The surface covered here, on mycobacterial persistence regulator A from Legionellaceae, is a patch of helices and loops mixing acidic, polar and hydrophobic side chains. The binder is an antibody Fv, numbered sequentially along each chain. All structures and binding outcomes are computed predictions, not measurements.

Target sequence: MNQSKIFIIDDNEELCESLQFLFSTTYELQPQIYYNPQVFLEEFSQENTGCLIVDIFMPYMNGLDLIKRVKEINKKVKIIILSGNGGGNTASKALEAGADAFIKKPFGISELLDKVSAFLNK

Starting design, the first lead: VH: QVQLVQSGAEVKKPGASVKVSCKASGYTLTRYFIHWVRQAPGQGLEWMGEIFSNRGIINYNEKFKSRVTMTRDTSTSTVYMELSSLRSEDTAVYYCARINKKGPFALWGQGTTVTVSS VL: DIQMTQSPSSLSASVGDRVTITCRASQGIYNMLAWYQQKPGKAPKLLIYSASTLQTGVPSRFSGSGSGTDFTFTISSLQPEDIATYYCQQYKTMPPTFGQGTKLEIK

In silico complex, binder last:
């Protein structure tokens, strides 16, 4: 895994492309994109830093399970959960699993940027 | 260049166990997911479970959970699937597989034929 | 578990024919569907993923479409080497599940 400061784990290709454009133009950073949490976990280590943007509903492993695994490996990274249509207590479940923030889809660009800026000290 | 190479065919009696190996060649990673899928003669494909080489992530299909054990040896890049209390309906070809970046199984081992006969 | 129902279970067609196979999921799987080709004595080979994306190296005569619960696999012009059994598979929900297969033969 490269020394990227922004990681996007979401199987939605259009959203990932939009976020890649947003972060490259706003932070001059190239986010590292994963369409599958298992591929991400194969490359993720305790040496990584920055912010993870993670969708809840993904193949093989949902985002809540991914949060737990990430925090077991590396407590330094900050985790933002995105949820498109969460019933019930999705936000509280995400925070209980170890997420540092929760954003409901659809979301405003400023909301996401504010969270990422806070976590990257920008 | 990347291959999954499985152990050879096995013939077993009912009640015995079988342990199939799957070795990744061209890989030096100590952290990887391997899935196991079986296929009985003339039948479709059935997912049995998955293992991440780290001990904290192993998921079994509930159908097999009481009889299947998956283990790994990171020093040789090898994973193992052991199925116990064998029955005649466990006669199948057993495949190991890896997903591609999007989720489906893009890399498959050559298969290991296990025959359970009385 | 999500049940995957393929249709037909077998079919025969002539070289050059357009071949269509369908796959239905018991609940919505978005586009998280793959198609595999399996020849006798061989492991399955991934042809299509994300319902419609061709795996690298797969000939363009193969295509897929659909979303939600109803999916279609098409060979635009059947070739002799396409004799195989074809499987669909969902990977949205654990456990991943496969269709029963469609055996394709040449007349």

Problem 1. Heavy F33 touches target Q38, L41 and E42, and heavy K102 forms a salt bridge with target E13. Heavy G103 and light Y91 meet target Y60. Do heavy F33G, K102M and G103T with light Y91N compromise predicted binding?

Solution. Yes, severely, and no reliable pose emerges. Losing two rings and a salt bridge probably strips away too much, though no single substitution can be blamed.

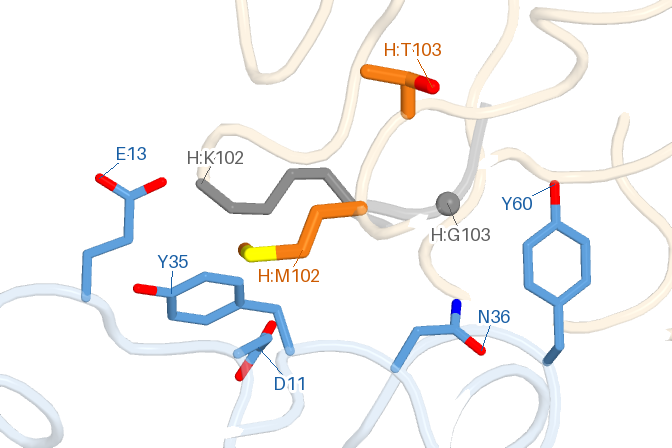
Heavy K102M and G103T are overlaid on the earlier pose near target E13, Y35 and Y60, with old side chains gray, new ones orange and the target blue. The close-ups each come from a single predicted structure, whose polar contacts are dashed; the description keeps to bonds found in a majority of the models.

Problem 2. Besides those contacts of heavy F33 and K102, heavy F52 grazes target L41 and E42. Do heavy F33Y, F52L and K102Y enhance predicted affinity over the current lead?

Solution. Yes, and all three are carried forward. Heavy Y33 adds packing against target E42, while heavy L52 settles against L41 and E42. Heavy Y102 hydrogen-bonds to target E13 and retains contact with Y35. Closer packing seems to outweigh the lost salt bridges, including heavy R98's with target E42.

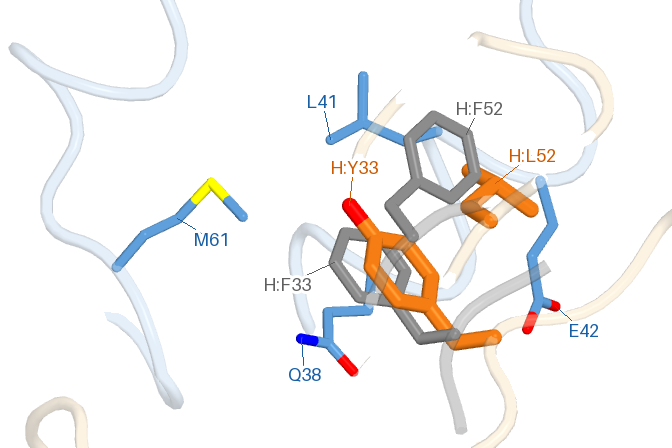
Heavy F33Y and F52L appear beside target Q38, L41 and E42.

Problem 3. Heavy I57 rests against target R69, and heavy I99 against Q38 and Y60. Heavy P104 and light N31 skim target Y60 and D11, respectively. How do heavy I57E, I99V and P104A with light N31R affect predicted binding strength?

Solution. It decreases, so the lead stands. Heavy E57 gains a salt bridge with target R69, but the shorter heavy V99 loses Q38, and the other two make no steady contact. New charge pairing apparently cannot repay the lost packing.

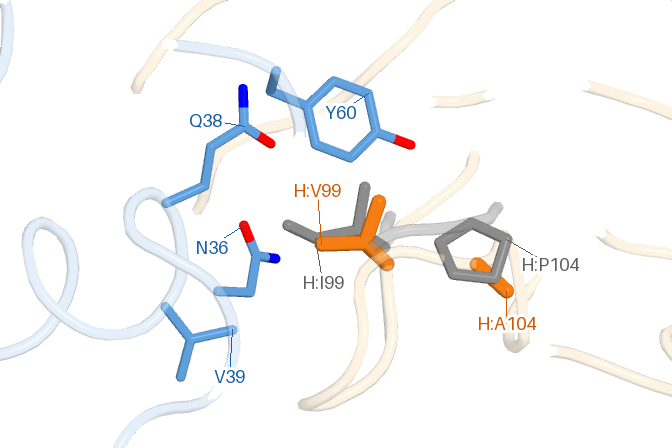
Heavy I99V and P104A appear with target Q38, V39 and Y60.

Problem 4. Heavy Y102 engages target E13 and Y35, while heavy R31 brushes target E42 and light Q89 brushes Y60. A colleague expects weaker binding from heavy R31N and Y102M with light Q89G. Does the prediction agree?

Solution. Yes, predicted binding is far weaker, with no trustworthy pose. Methionine cannot replace tyrosine's hydrogen bond to target E13, which may contribute.

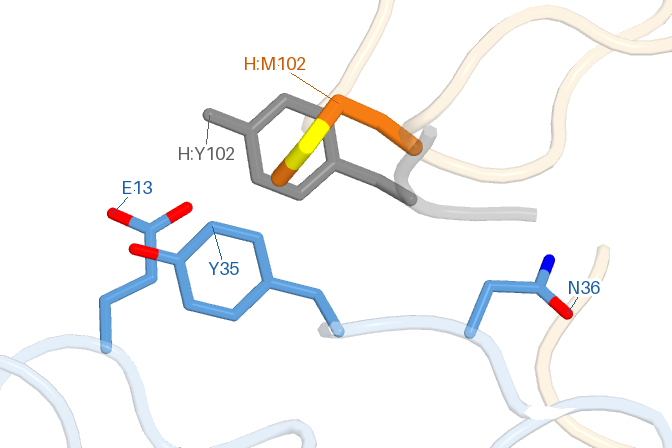
Heavy Y102M appears with target E13, Y35 and N36.

Problem 5. Heavy R55 bonds to the backbone of target F44 and touches S45. Light M32 lies against target M58 and P59. Does heavy R55H with light M32Y lose predicted affinity?

Solution. No, it gains, and this variant becomes the lead. Heavy H55 hydrogen-bonds to the backbones of target L41 and F44 and touches I73. Light Y32 preserves the methionine's contacts and adds a hydrogen bond to target D11. Both rings combine packing with polar bonding, which plausibly explains the gain.

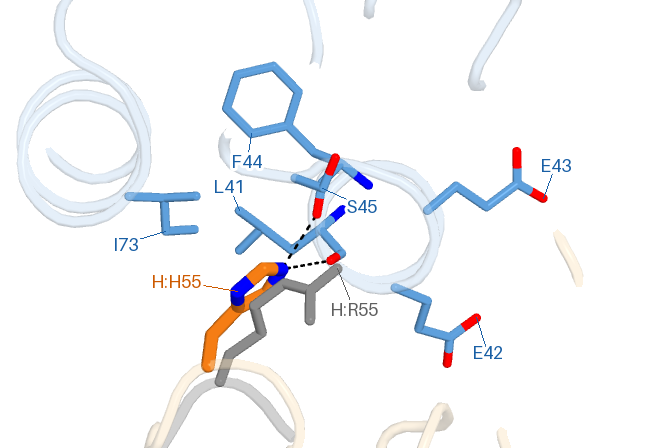
Heavy R55H appears among target L41, F44, S45 and I73.

Problem 6. Heavy Y102 and light Y32 hydrogen-bond to target E13 and D11, respectively. Do heavy Y102Q and light Y32H compromise predicted binding relative to the current lead?

Solution. Yes, so both tyrosines stay. Both hydrogen bonds vanish, as does light-chain packing against target M58, although light K92 gains a salt bridge with D11. The shorter side chains probably cannot reach as tyrosine does.

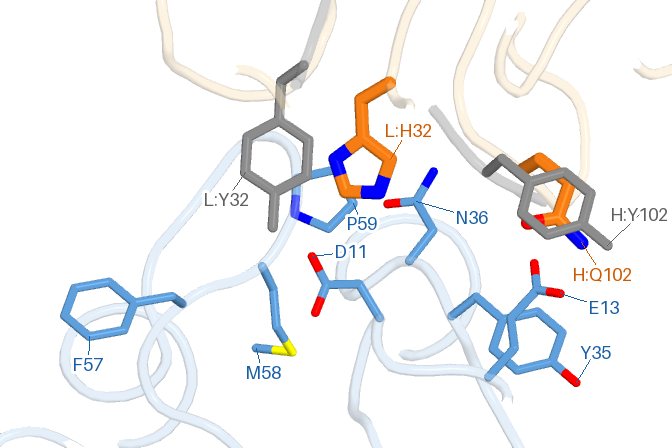
Light Y32H and heavy Y102Q appear with target D11, E13, Y35 and M58.

Problem 7. Heavy N54 grazes target L41 and E42, and light P96 touches Y60. Heavy A106 and light T53 have no steady contact. Do heavy N54I and A106V with light T53R and P96V enhance predicted affinity?

Solution. Yes, and all four enter the lead. Light R53 forms a salt bridge with target E13, while the other three keep much the same contacts. Elsewhere, heavy H35 meets target Y60 and heavy N59 bonds to R69. The new charge pair is a plausible contributor, but it is never tested alone.

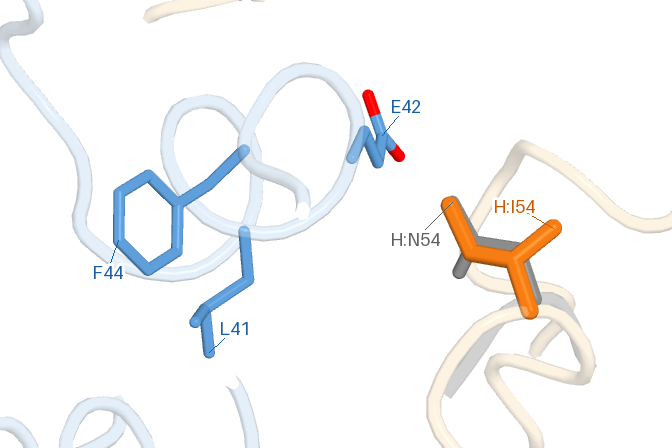
Heavy N54I appears near target L41, E42 and F44.

Problem 8. Heavy Y32 leans on target E42, and light Y30 on target F57. What do heavy Y32H and light Y30R do to predicted binding strength?

Solution. It is essentially unaffected, and the lead stands. Both replacements keep those contacts, suggesting that neither site requires tyrosine. Heavy N59 loses its bond to target R69 at no evident cost.

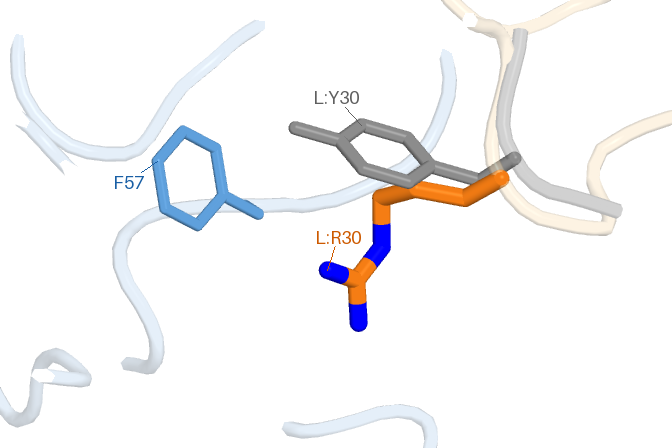
Light Y30R appears beside target F57.

Problem 9. Heavy E50 hydrogen-bonds to target Q38, heavy Y102 bonds to E13, and heavy F105 skims Y60. Is heavy E50S, Y102L and F105D a poorer predicted binder than the current lead, as a colleague suspects?

Solution. Yes, far poorer. None of the new residues makes steady contact, and heavy H35 loses target Q38 and Y60. Heavy N100 picks up Q38, but dismantling the original hydrogen bonds likely costs more.

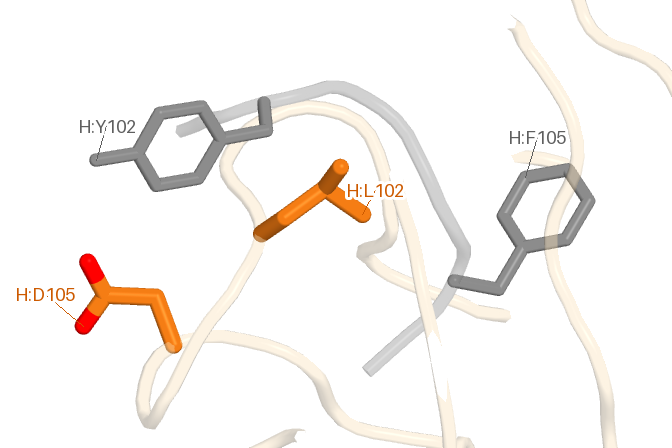
Heavy Y102L and F105D are shown with the old binder overlaid on the new pose and no target residue close enough to draw.

Problem 10. Heavy R31 brushes target E42, and light Y30 touches F57. Does heavy R31K with light Y30R lose predicted affinity?

Solution. No, it is preserved, though neither substitution is adopted. Lysine retains the charge and glancing contact, and arginine's long side chain again seems an adequate partner for target F57.

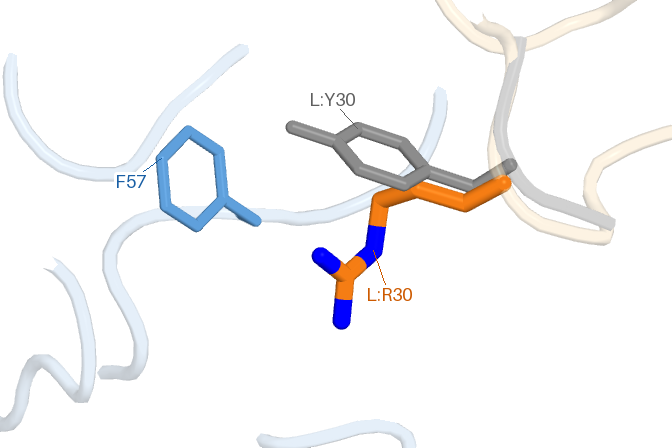
Light Y30R is drawn with target F57.

Problem 11. Heavy Y32 touches target E42, and light K92 shares a backbone-to-backbone hydrogen bond with target Y60. Do heavy Y32H and light K92A compromise predicted binding?

Solution. No, the variant matches the current lead without replacing it. Both contacts survive. A backbone bond needs no particular side chain, which probably explains why alanine suffices.

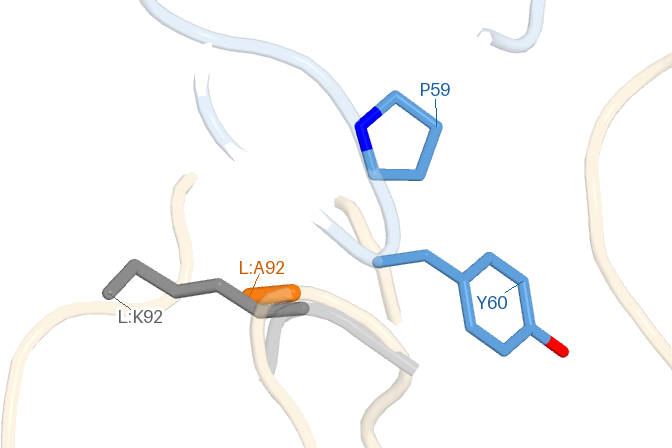
Light K92A appears with target P59 and Y60.

Problem 12. Heavy L52 sits against target L41 and E42, and light V96 against Y60. Do heavy L52W and light V96N enhance predicted affinity?

Solution. No, it is greatly diminished. Heavy W52 trades target E42 for I73, and heavy H55 loses both bonds to the target backbone, suggesting that tryptophan crowds its neighbor. Light N96 gains a hydrogen bond to target Y60, but polarity may be costly where nonpolar proline and valine have served.

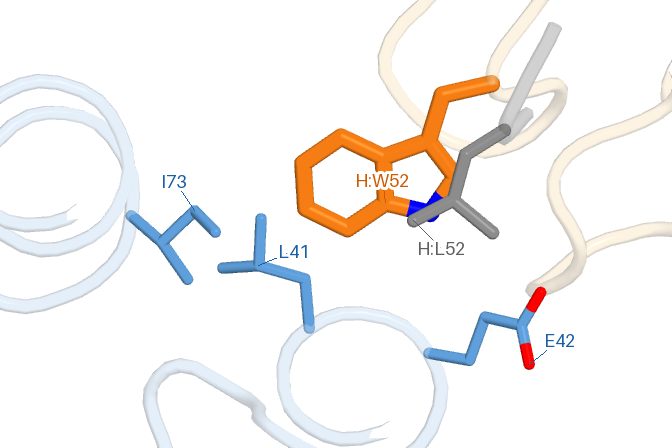
Heavy L52W appears with target L41, E42 and I73.

Problem 13. Heavy L52 touches target L41 and E42, heavy I99 touches Q38 and Y60, and heavy F105 grazes Y60. Light Y32 bonds to target D11 and the F57 backbone. How do heavy L52Y, I99Y and F105I with light Y32W affect predicted binding strength?

Solution. It falls sharply, leaving no dependable pose. Three side chains grow and light 32 loses its hydroxyl, so crowding and lost hydrogen bonds are both possible causes.

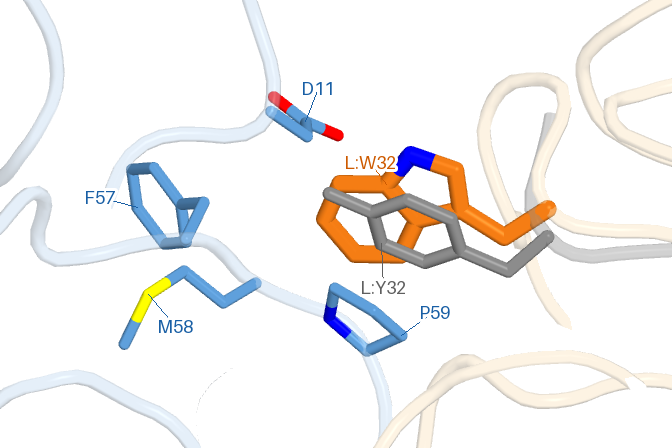
Light Y32W is overlaid on the earlier pose beside target D11, F57, M58 and P59.

Problem 14. Heavy Y102 bonds to target E13, and heavy F105 skims Y60. Light Y91 lies against target P59 and Y60, bonding backbone to backbone with the latter. Would a colleague be justified in expecting weaker binding from heavy Y102F and F105S with light Y91F?

Solution. Yes, predicted binding is much weaker, and the pose is uncertain. Heavy F102 has no hydroxyl for target E13. Heavy F105 may also support its loop, since every variant replacing it fares badly, though always alongside other substitutions.

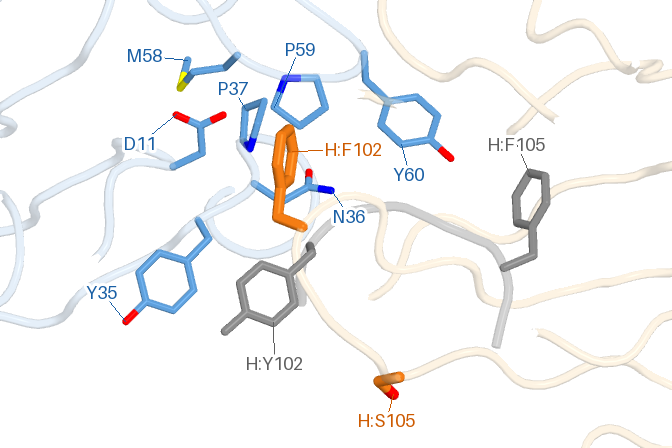
Heavy Y102F and F105S are overlaid on the earlier pose near target Y35, N36 and Y60.

Problem 15. Heavy Y33 and L52 cover target L41 and E42, with Y33 also touching Q38. Light Y30 meets target F57, and light Y91 meets P59 and Y60. Do heavy Y33N and L52Q with light Y30R and Y91G lose predicted affinity?

Solution. Yes, heavily, and no convincing pose remains. Light Y30R is tolerated in steps 8 and 10, so packing lost at the other three positions is the likelier cause.

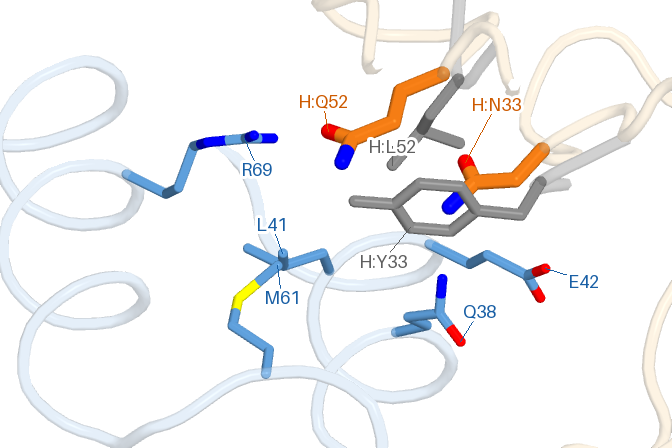
Heavy Y33N and L52Q appear with target Q38, L41 and E42.

The best design is the lead from step 7, with a confidently modelled interface and far better predicted binding than the start. It carries heavy F33Y, F52L, N54I, R55H, K102Y and A106V, with light M32Y, T53R and P96V.

Final design: VH: QVQLVQSGAEVKKPGASVKVSCKASGYTLTRYYIHWVRQAPGQGLEWMGEILSIHGIINYNEKFKSRVTMTRDTSTSTVYMELSSLRSEDTAVYYCARINKYGPFVLWGQGTTVTVSS VL: DIQMTQSPSSLSASVGDRVTITCRASQGIYNYLAWYQQKPGKAPKLLIYSASRLQTGVPSRFSGSGSGTDFTFTISSLQPEDIATYYCQQYKTMPVTFGQGTKLEIK

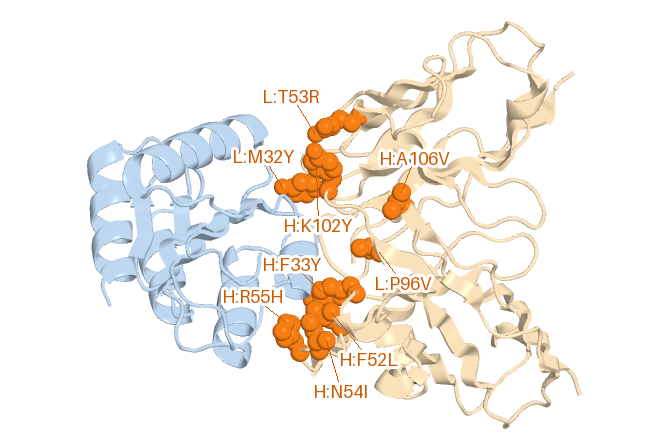
The final complex shows the target in pale blue, the binder in pale orange and side chains that differ from the start as orange spheres.

The predictions favor surrounding target Y60 with hydrophobic side chains at heavy I99 and light Y91, M94 and V96, plus backbone bonds from heavy G103 and light 91 and 92. Target D11 and E13 suit tyrosines at light 32 and heavy 102, which both pack and donate hydrogen bonds, with light R53 adding a complementary charge. Along target Q38 to F44, the favored arrangement is a ring at heavy 33, a compact leucine at heavy 52, and hydrogen bonds from heavy H35, E50 and H55.

Heavy 31 and 32 and light 30 and 92 tolerate the replacements in steps 8, 10 and 11. The predictions discourage bulky rings at heavy 52, losing the bond from heavy 102 to target E13, replacing heavy F105, and shrinking the rings at heavy 33 and light 91. Because substitutions always come in groups, each of these preferences remains an inference.